# Fitting a nanobody to a BolA protein

Arginine is an awkward neighbor at an interface: its charged tip is costly to pull out of water, while its stem is greasy. One face of our target, a BolA family transcriptional regulator from Burkholderiales, mixes arginines with nonpolar and aromatic side chains on a helix beside a strand. What does it take to cover such a surface?

Target: MNTLAITAPNMEQRLREKLTPTALQVLDESHAHDGHAGANGTGFGTHFRVRIASPMFTGLPRVRQHRLVYDALQEFIDRGAHAIAIEIL

Starting nanobody: QVQLQESGGGLVQAGGSLRLSCAASGNISRFNDVGWYRQAPGKEREFVAAIFRSGIGFYADSVKGRFTISRDNAKNTVYLQMNSLKPEDTAVYYCASDDLRYWGQGTQVTVSS

A model of the two together, with the target as the first chain:
């Protein structure tokens, strides 16, 4: 399994490892955005939605909950996953 | 000891723009999650925006699409670009470290109708 590819399954695996979620879904929304700029035709995503609940969020303000998710996904962000929408469940 | 200093506030008409600066003593990389907060008279201090160590900005719903946060590590400075300002944006704006232990003194932003 290539854990460095920017895909929803790889991001889910990283989030499970880092944040022990009680609910998790990563959706690749690149097709909804892909109509022109930046599309390269490979289907590897630049736009994702993360729906997540985690006991690690307890007691944190929303900005810190979002920080935890972005920190966990830092490697994917460095490689080009730049449009990540987070829904805290 | 770390010190934060805001600047760039002022009086602006509705629809106008301002850019706030938060200068830090020392290396701002210690404050990769630097945030802006604001407090209007008679109201509680509220979160406005933060920039994460990833470089991604996170915004309160009330300012999303109008405000942009950025960072210049060479200058140890975080910026808040505020566009399409509304009278309800009137407040004292503070920058703060991620642990909320270090705050600036605040800069006044007044948006007239």

Every structure and binding verdict here comes from computation, not measurement. Numbering runs sequentially along each chain, with no antibody scheme, and mutations always belong to the binder. Each mutant is compared with the reference, the best design so far. Initially that is the starting nanobody, which has no reliable docked position.

## 1. F52W, R53H, S54L

Q: Phe52, Arg53 and Ser54 sit in CDR2, without known partners. How do F52W, R53H and S54L alter the interaction?

A: They are predicted to diminish it. The loop gains bulk and loses charge, but finds no dependable placement.

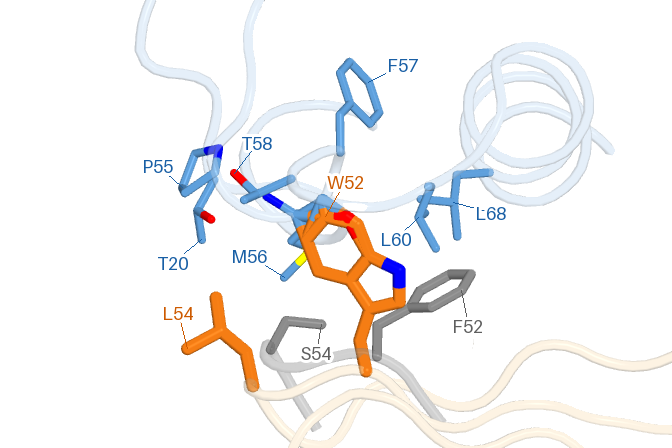
F52W and S54L near target Met56, Phe57 and Leu60, old binder overlaid on the new pose; in close-ups, old side chains are gray, new ones orange and target residues blue. Dashes in these pictures mark polar contacts in a single prediction; the text counts only contacts that most of the models share.

## 2. F52W, F58A

Q: CDR2's Phe52 and Phe58 have no established contacts. Is the F52W, F58A mutant an improvement?

A: No, a predicted step backward. One ring grows, another disappears, and the docking stays uncertain.

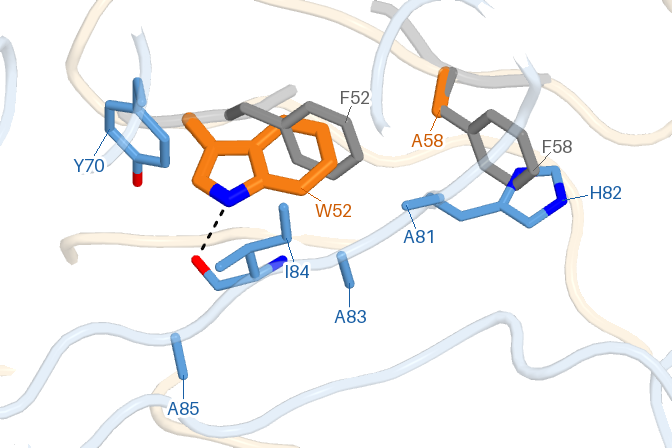
F52W and F58A near target Tyr70, His82 and Ile84, old binder overlaid.

## 3. I56R, L100D

Q: Ile56 (CDR2) and Leu100 (CDR3) lack assigned partners. Would I56R and L100D be worth keeping?

A: No, predicted binding declines. Two greasy side chains become charged, which is costly if they are buried unpaired, though no trustworthy structure shows that here.

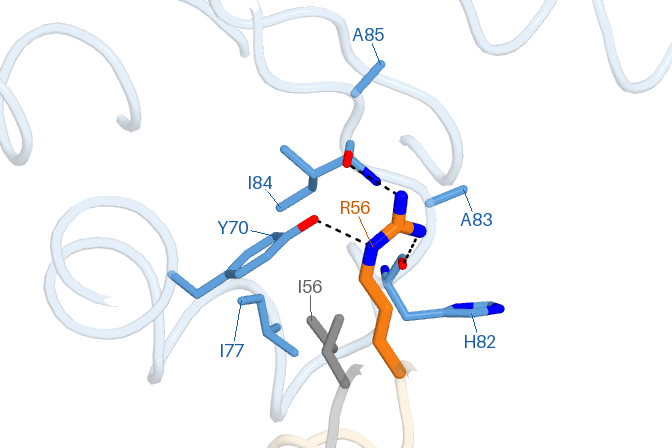
I56R near target Tyr70, Ile77 and Ile84.

## 4. S54W, D98Q

Q: What Ser54 and CDR3's Asp98 touch is unknown. Do S54W and D98Q help, or are they a liability?

A: A predicted liability. Adding a large ring and removing a negative charge leaves the complex unresolved.

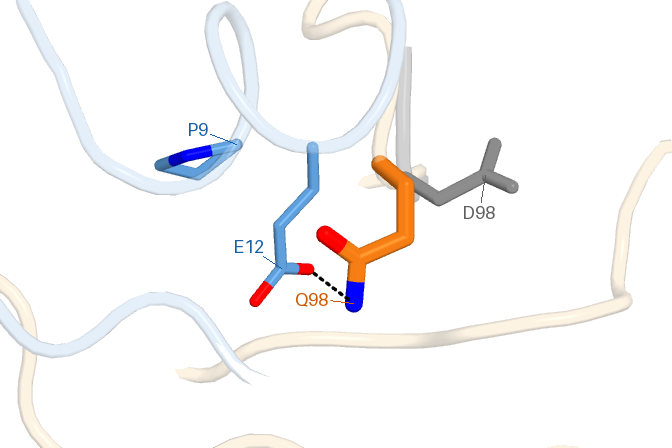
D98Q near target Pro9 and Glu12, old binder overlaid.

## 5. F52K, D98Y, D99Y

Q: Phe52 and the CDR3 pair Asp98 and Asp99 have no defined contacts. What do F52K, D98Y and D99Y do to the interaction?

A: The modelled interaction weakens. The binder becomes more positive, which may suit arginines poorly, but its placement is too doubtful to tell.

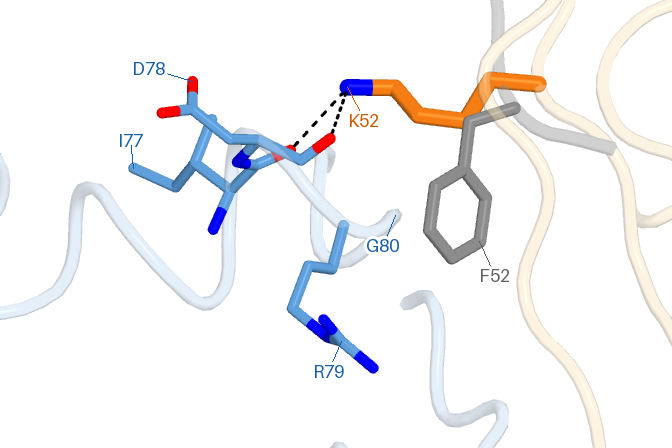
F52K near target Ile77, Asp78 and Arg79, old binder overlaid.

## 6. R53S, D98L

Q: With Arg53 and Asp98 unplaced, do R53S and D98L improve on the reference?

A: No, the prediction is worse. Opposite charges leave together, preserving net charge, and no credible interface emerges.

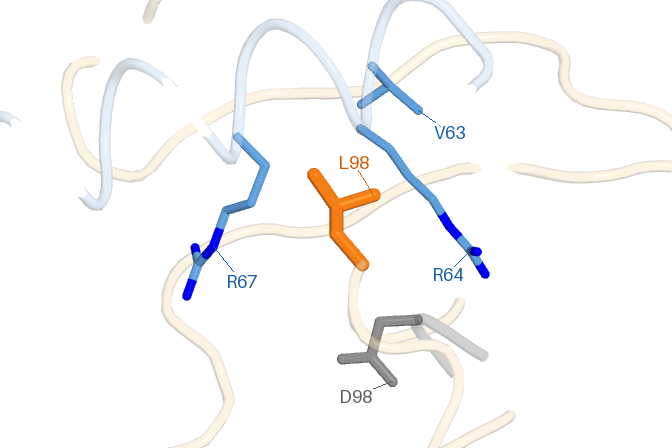
D98L near target Val63, Arg64 and Arg67.

## 7. R53V, L100V

Q: Neither Arg53 nor Leu100 has a known partner. Are R53V and L100V worth adopting?

A: No, computed binding drops. Valine is short and branches close to the backbone, limiting its reach, but there are no firm contacts to explain the loss.

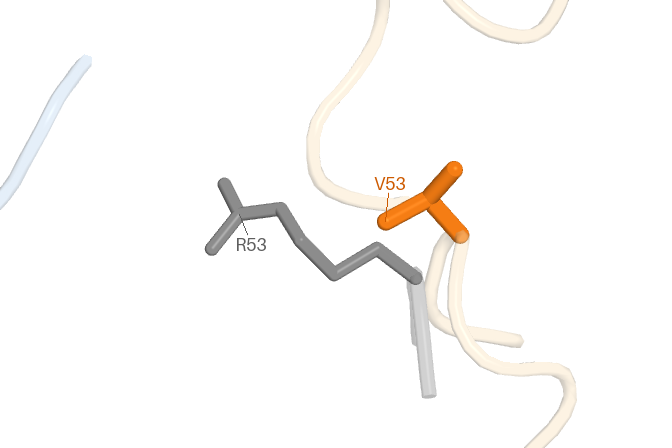
R53V, old binder overlaid, with no target residue close enough to draw.

## 8. D33N, F58P

Q: Asp33 in CDR1, like Phe58, has no settled neighbors. Are D33N and F58P an asset or a liability?

A: A liability, by prediction. Asparagine removes a charge and proline constrains the backbone; the binding mode remains unclear.

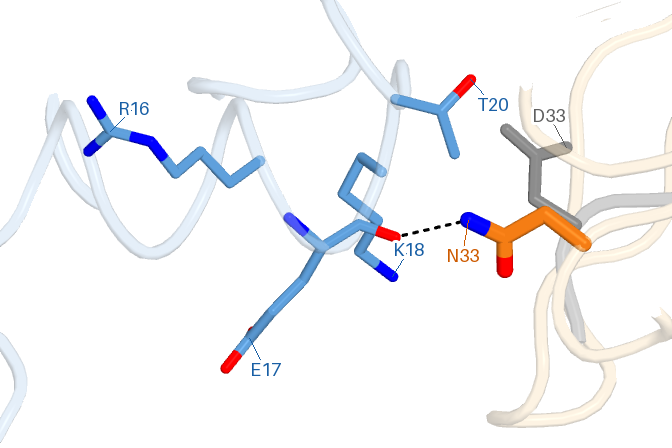
D33N near target Arg16, Glu17 and Lys18, old binder overlaid.

## 9. D33E, I56S

Q: Contacts for Asp33 and Ile56 are undetermined. How do D33E and I56S change the interaction?

A: It is expected to weaken. The acid lengthens and CDR2 gives up nonpolar surface, without a convincing fit appearing.

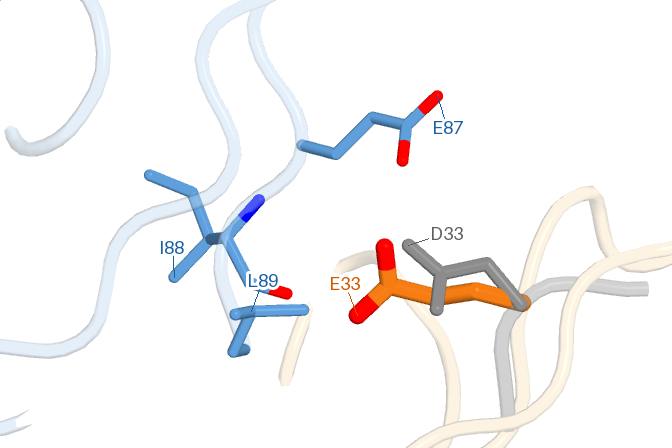
D33E near target Glu87, Ile88 and Leu89, old binder overlaid.

## 10. F52I, F58Y, D98W

Q: Phe52, Phe58 and Asp98 have no mapped contacts. Is the F52I, F58Y, D98W mutant a step forward?

A: No, a predicted step back. A branched chain, an extra hydroxyl and a bulky indole yield no reliable docking.

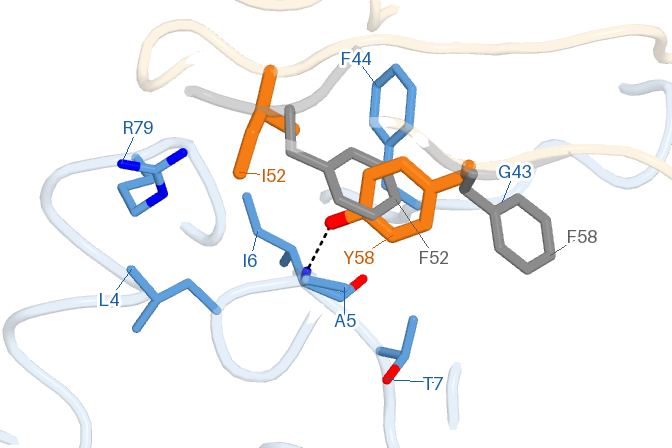
F58Y and F52I near target Ile6, Phe44 and Arg79, old binder overlaid.

## 11. F52M, D98T

Q: Phe52 and Asp98 lack identifiable partners. Would F52M and D98T be worth keeping?

A: No, modelled binding falls. Methionine is flexible and threonine can hydrogen bond, yet the nanobody's position stays ambiguous.

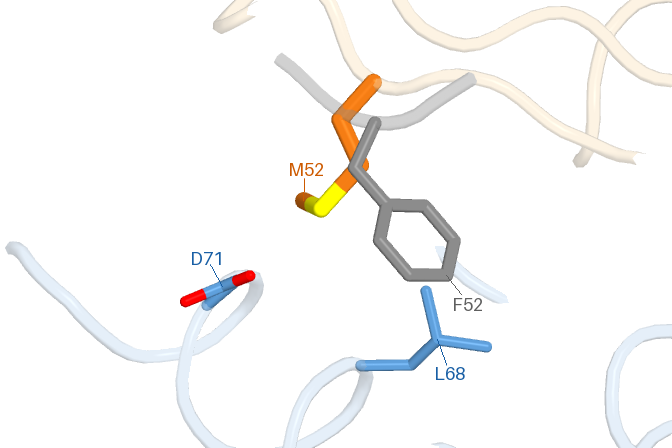
F52M near target Leu68 and Asp71, old binder overlaid.

## 12. D33F, F52Y

Q: Asp33 and Phe52 touch nothing we can identify. Do D33F and F52Y help or hurt?

A: They are predicted to hurt. Aromatic rings are common at antibody interfaces, but these find no clear home.

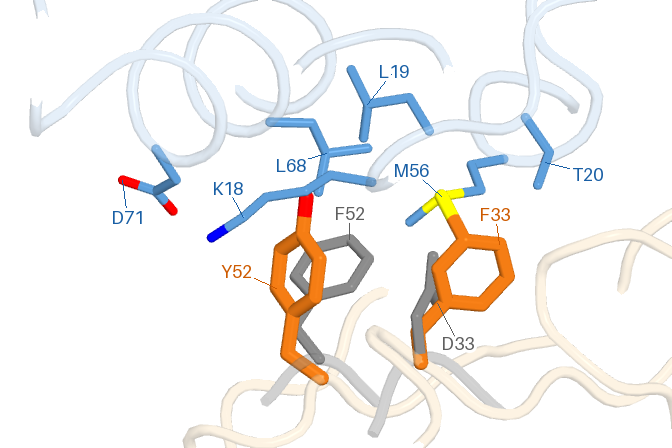
F52Y and D33F near target Lys18, Met56 and Leu68, old binder overlaid.

## 13. A50I, S54I

Q: Ala50 and Ser54 are small CDR2 residues with unknown contacts. How do A50I and S54I affect the interaction?

A: The computed interaction is diminished. Added hydrophobic bulk needs a matching surface, and none is reliably identified.

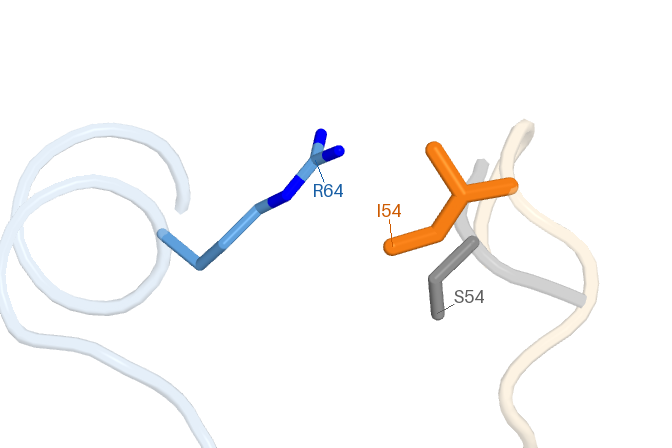
S54I near target Arg64, old binder overlaid.

## 14. A50W, I56M

Q: Ala50 and Ile56 have no assigned neighbors. Do A50W and I56M beat the reference?

A: No, they are predicted to fall behind. Tryptophan needs far more room than alanine, though the structure is too uncertain to establish crowding.

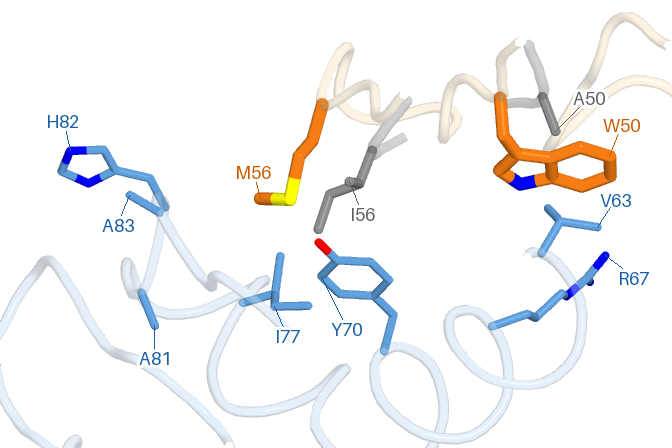
I56M and A50W near target Val63, Arg67 and Tyr70.

## 15. R53V, D98Y

Q: The partners of Arg53 and Asp98 are unresolved. Should R53V and D98Y be kept?

A: No, expected binding declines. Both loops trade a charge for a more hydrophobic group, and no definite interface forms.

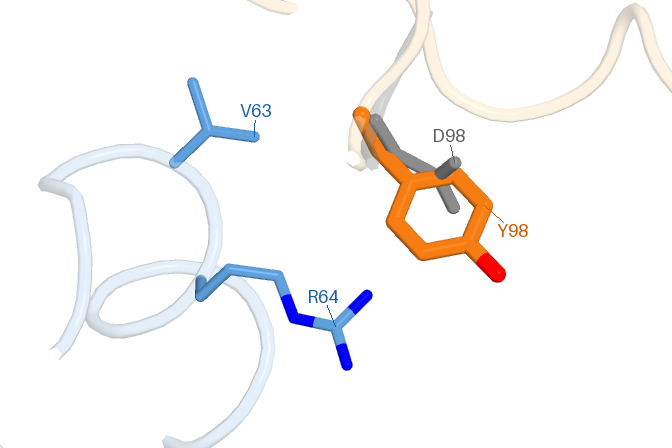
D98Y near target Val63 and Arg64, old binder overlaid.

## 16. F52L, D98S

Q: Phe52 and Asp98 have no dependable contacts. Do F52L and D98S improve binding, or are they a liability?

A: They greatly improve predicted binding, and this mutant becomes the reference. The nanobody now settles on the target's helix. Leu52 rests against target Arg67 and Tyr70, while Ser98 lies against target Val63 and Arg64 and hydrogen bonds to the latter.

Leucine plausibly suits the surface formed by an arginine stem and a tyrosine ring. Greasiness alone is a poor explanation, since mutants with isoleucine or methionine here fared worse, albeit alongside other changes. Exact shape may matter, but neither mutation is tested alone.

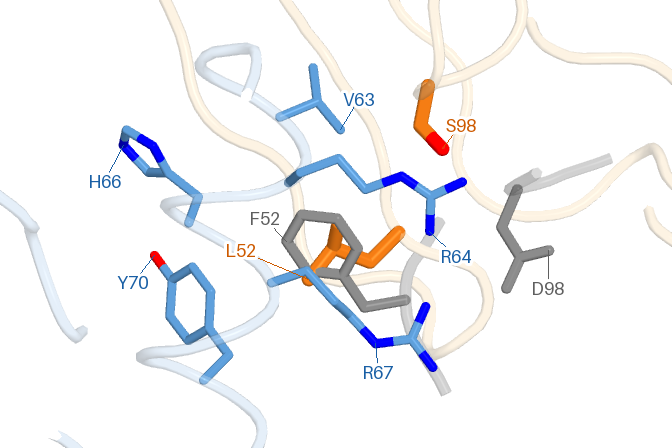
F52L and D98S near target Val63, Arg64, Arg67 and Tyr70.

## 17. A50G, I56F, S98D

Q: Binder Ala50 touches target Val63, Ile56 leans on Tyr70, and Ser98 meets Val63 and hydrogen bonds to Arg64. How do A50G, I56F and S98D alter the interaction?

A: The predicted interaction is enhanced, and all three mutations pass into the new reference. Phe56 keeps target Tyr70 and reaches Ile84 and Ile86 on the strand. Asp98 stays against Val63 and Arg64, now making a salt bridge with the arginine, while Gly50 only grazes Val63. Elsewhere in the binder, Ser54 gains contact and a hydrogen bond with target Tyr70, and Asp33 loses its packing against Arg67.

A ring spanning helix and strand, and a charge pair, are both plausible contributors. Restoring the original Asp98 also shows that the modelled docking can do without serine, leaving Leu52 as the only mutation retained from the previous mutant.

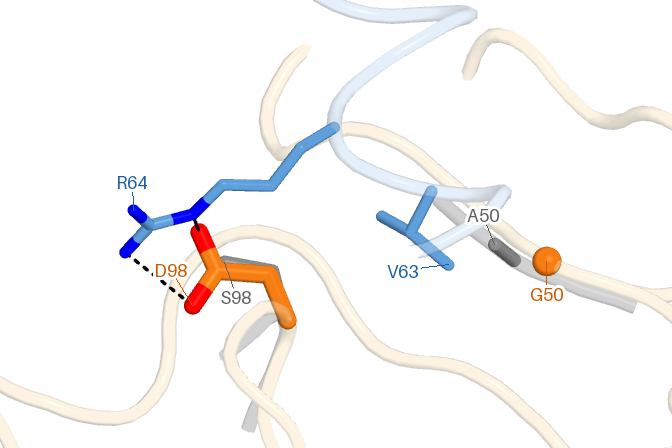
S98D and A50G near target Val63 and Arg64.

## 18. S54D, F56Y

Q: Binder Ser54 hydrogen bonds to target Tyr70 and lies against it, while Phe56 covers Tyr70, Ile84 and Ile86. Are S54D and F56Y an improvement?

A: Yes, a predicted improvement, and the reference takes both. Asp54 still touches Tyr70 but exchanges that hydrogen bond for a salt bridge with target Arg67. Tyr56 gives up Ile84, nestles against His66, Tyr70 and Ile86, and hydrogen bonds to the backbone of Ile86.

The acid probably helps by compensating the arginine's charge, and the hydroxyl by satisfying an exposed backbone group on the strand. Their separate shares are unknown.

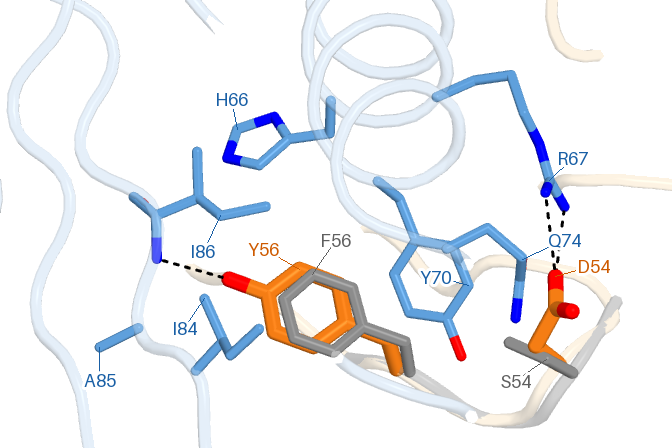
F56Y and S54D near target His66, Arg67, Tyr70 and Ile86.

## 19. G50N, D54R, F58H

Q: Binder Gly50 skims target Val63, Asp54 pairs with Arg67 and touches Tyr70, and Phe58 lies across Arg62, Val63 and His66. Would G50N, D54R and F58H be worth keeping?

A: No, predicted binding declines sharply, so the reference stands. The nanobody no longer docks reliably, and the new residues have no assignable contacts.

Judging from the reference structure, Arg54 would face target Arg67, turning attraction into repulsion. Asn50 could crowd Val63, and His58 offers a smaller, more polar ring than phenylalanine. Any of these could be responsible.

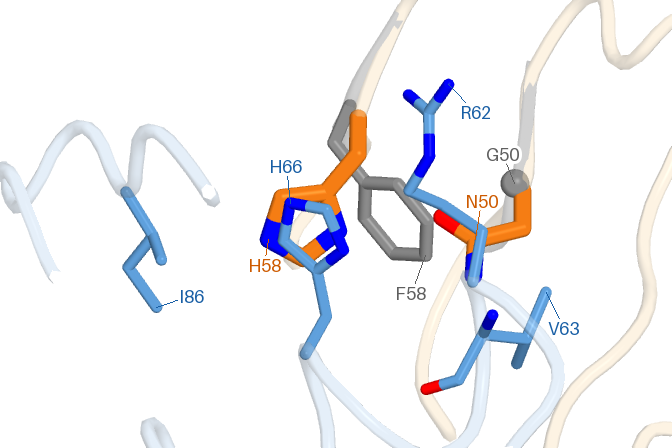
F58H and G50N near target Arg62, Val63 and His66, mutant overlaid on the earlier design's pose.

## What this target wants

The best design is mutant 18, carrying A50G, F52L, S54D and I56Y relative to the start. It has a well-defined modelled interface and far better predicted binding.

Final nanobody: QVQLQESGGGLVQAGGSLRLSCAASGNISRFNDVGWYRQAPGKEREFVAGILRDGYGFYADSVKGRFTISRDNAKNTVYLQMNSLKPEDTAVYYCASDDLRYWGQGTQVTVSS

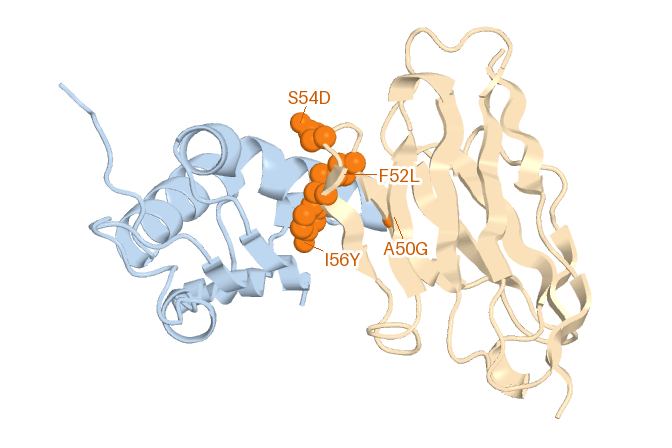
The final complex, target pale blue and binder pale orange, with side chains that differ from the start as orange spheres.

The predictions favor acids facing the helix's arginines: binder Asp33 and Asp54 pair with target Arg67, and Asp98 with Arg64. Asp33 and Asp98 also touch target Val63.

Around these charge pairs, they favor well-fitted nonpolar surface. Binder Leu52 covers target Arg67 and Tyr70, Phe58 spans Arg62, Val63 and His66, framework Phe47 meets Arg62, and Leu100 rests on the loop residue Pro61. Position 56 suits an aromatic ring linking helix to strand, with tyrosine adding a hydrogen bond to the Ile86 backbone. Position 50 appears best kept small.

The predictions argue against a positive charge at binder position 54, bulk at 50, losing the phenyl ring at 58, and adding large hydrophobic residues indiscriminately. Since every mutant changes several positions, these preferences are inferences from combinations.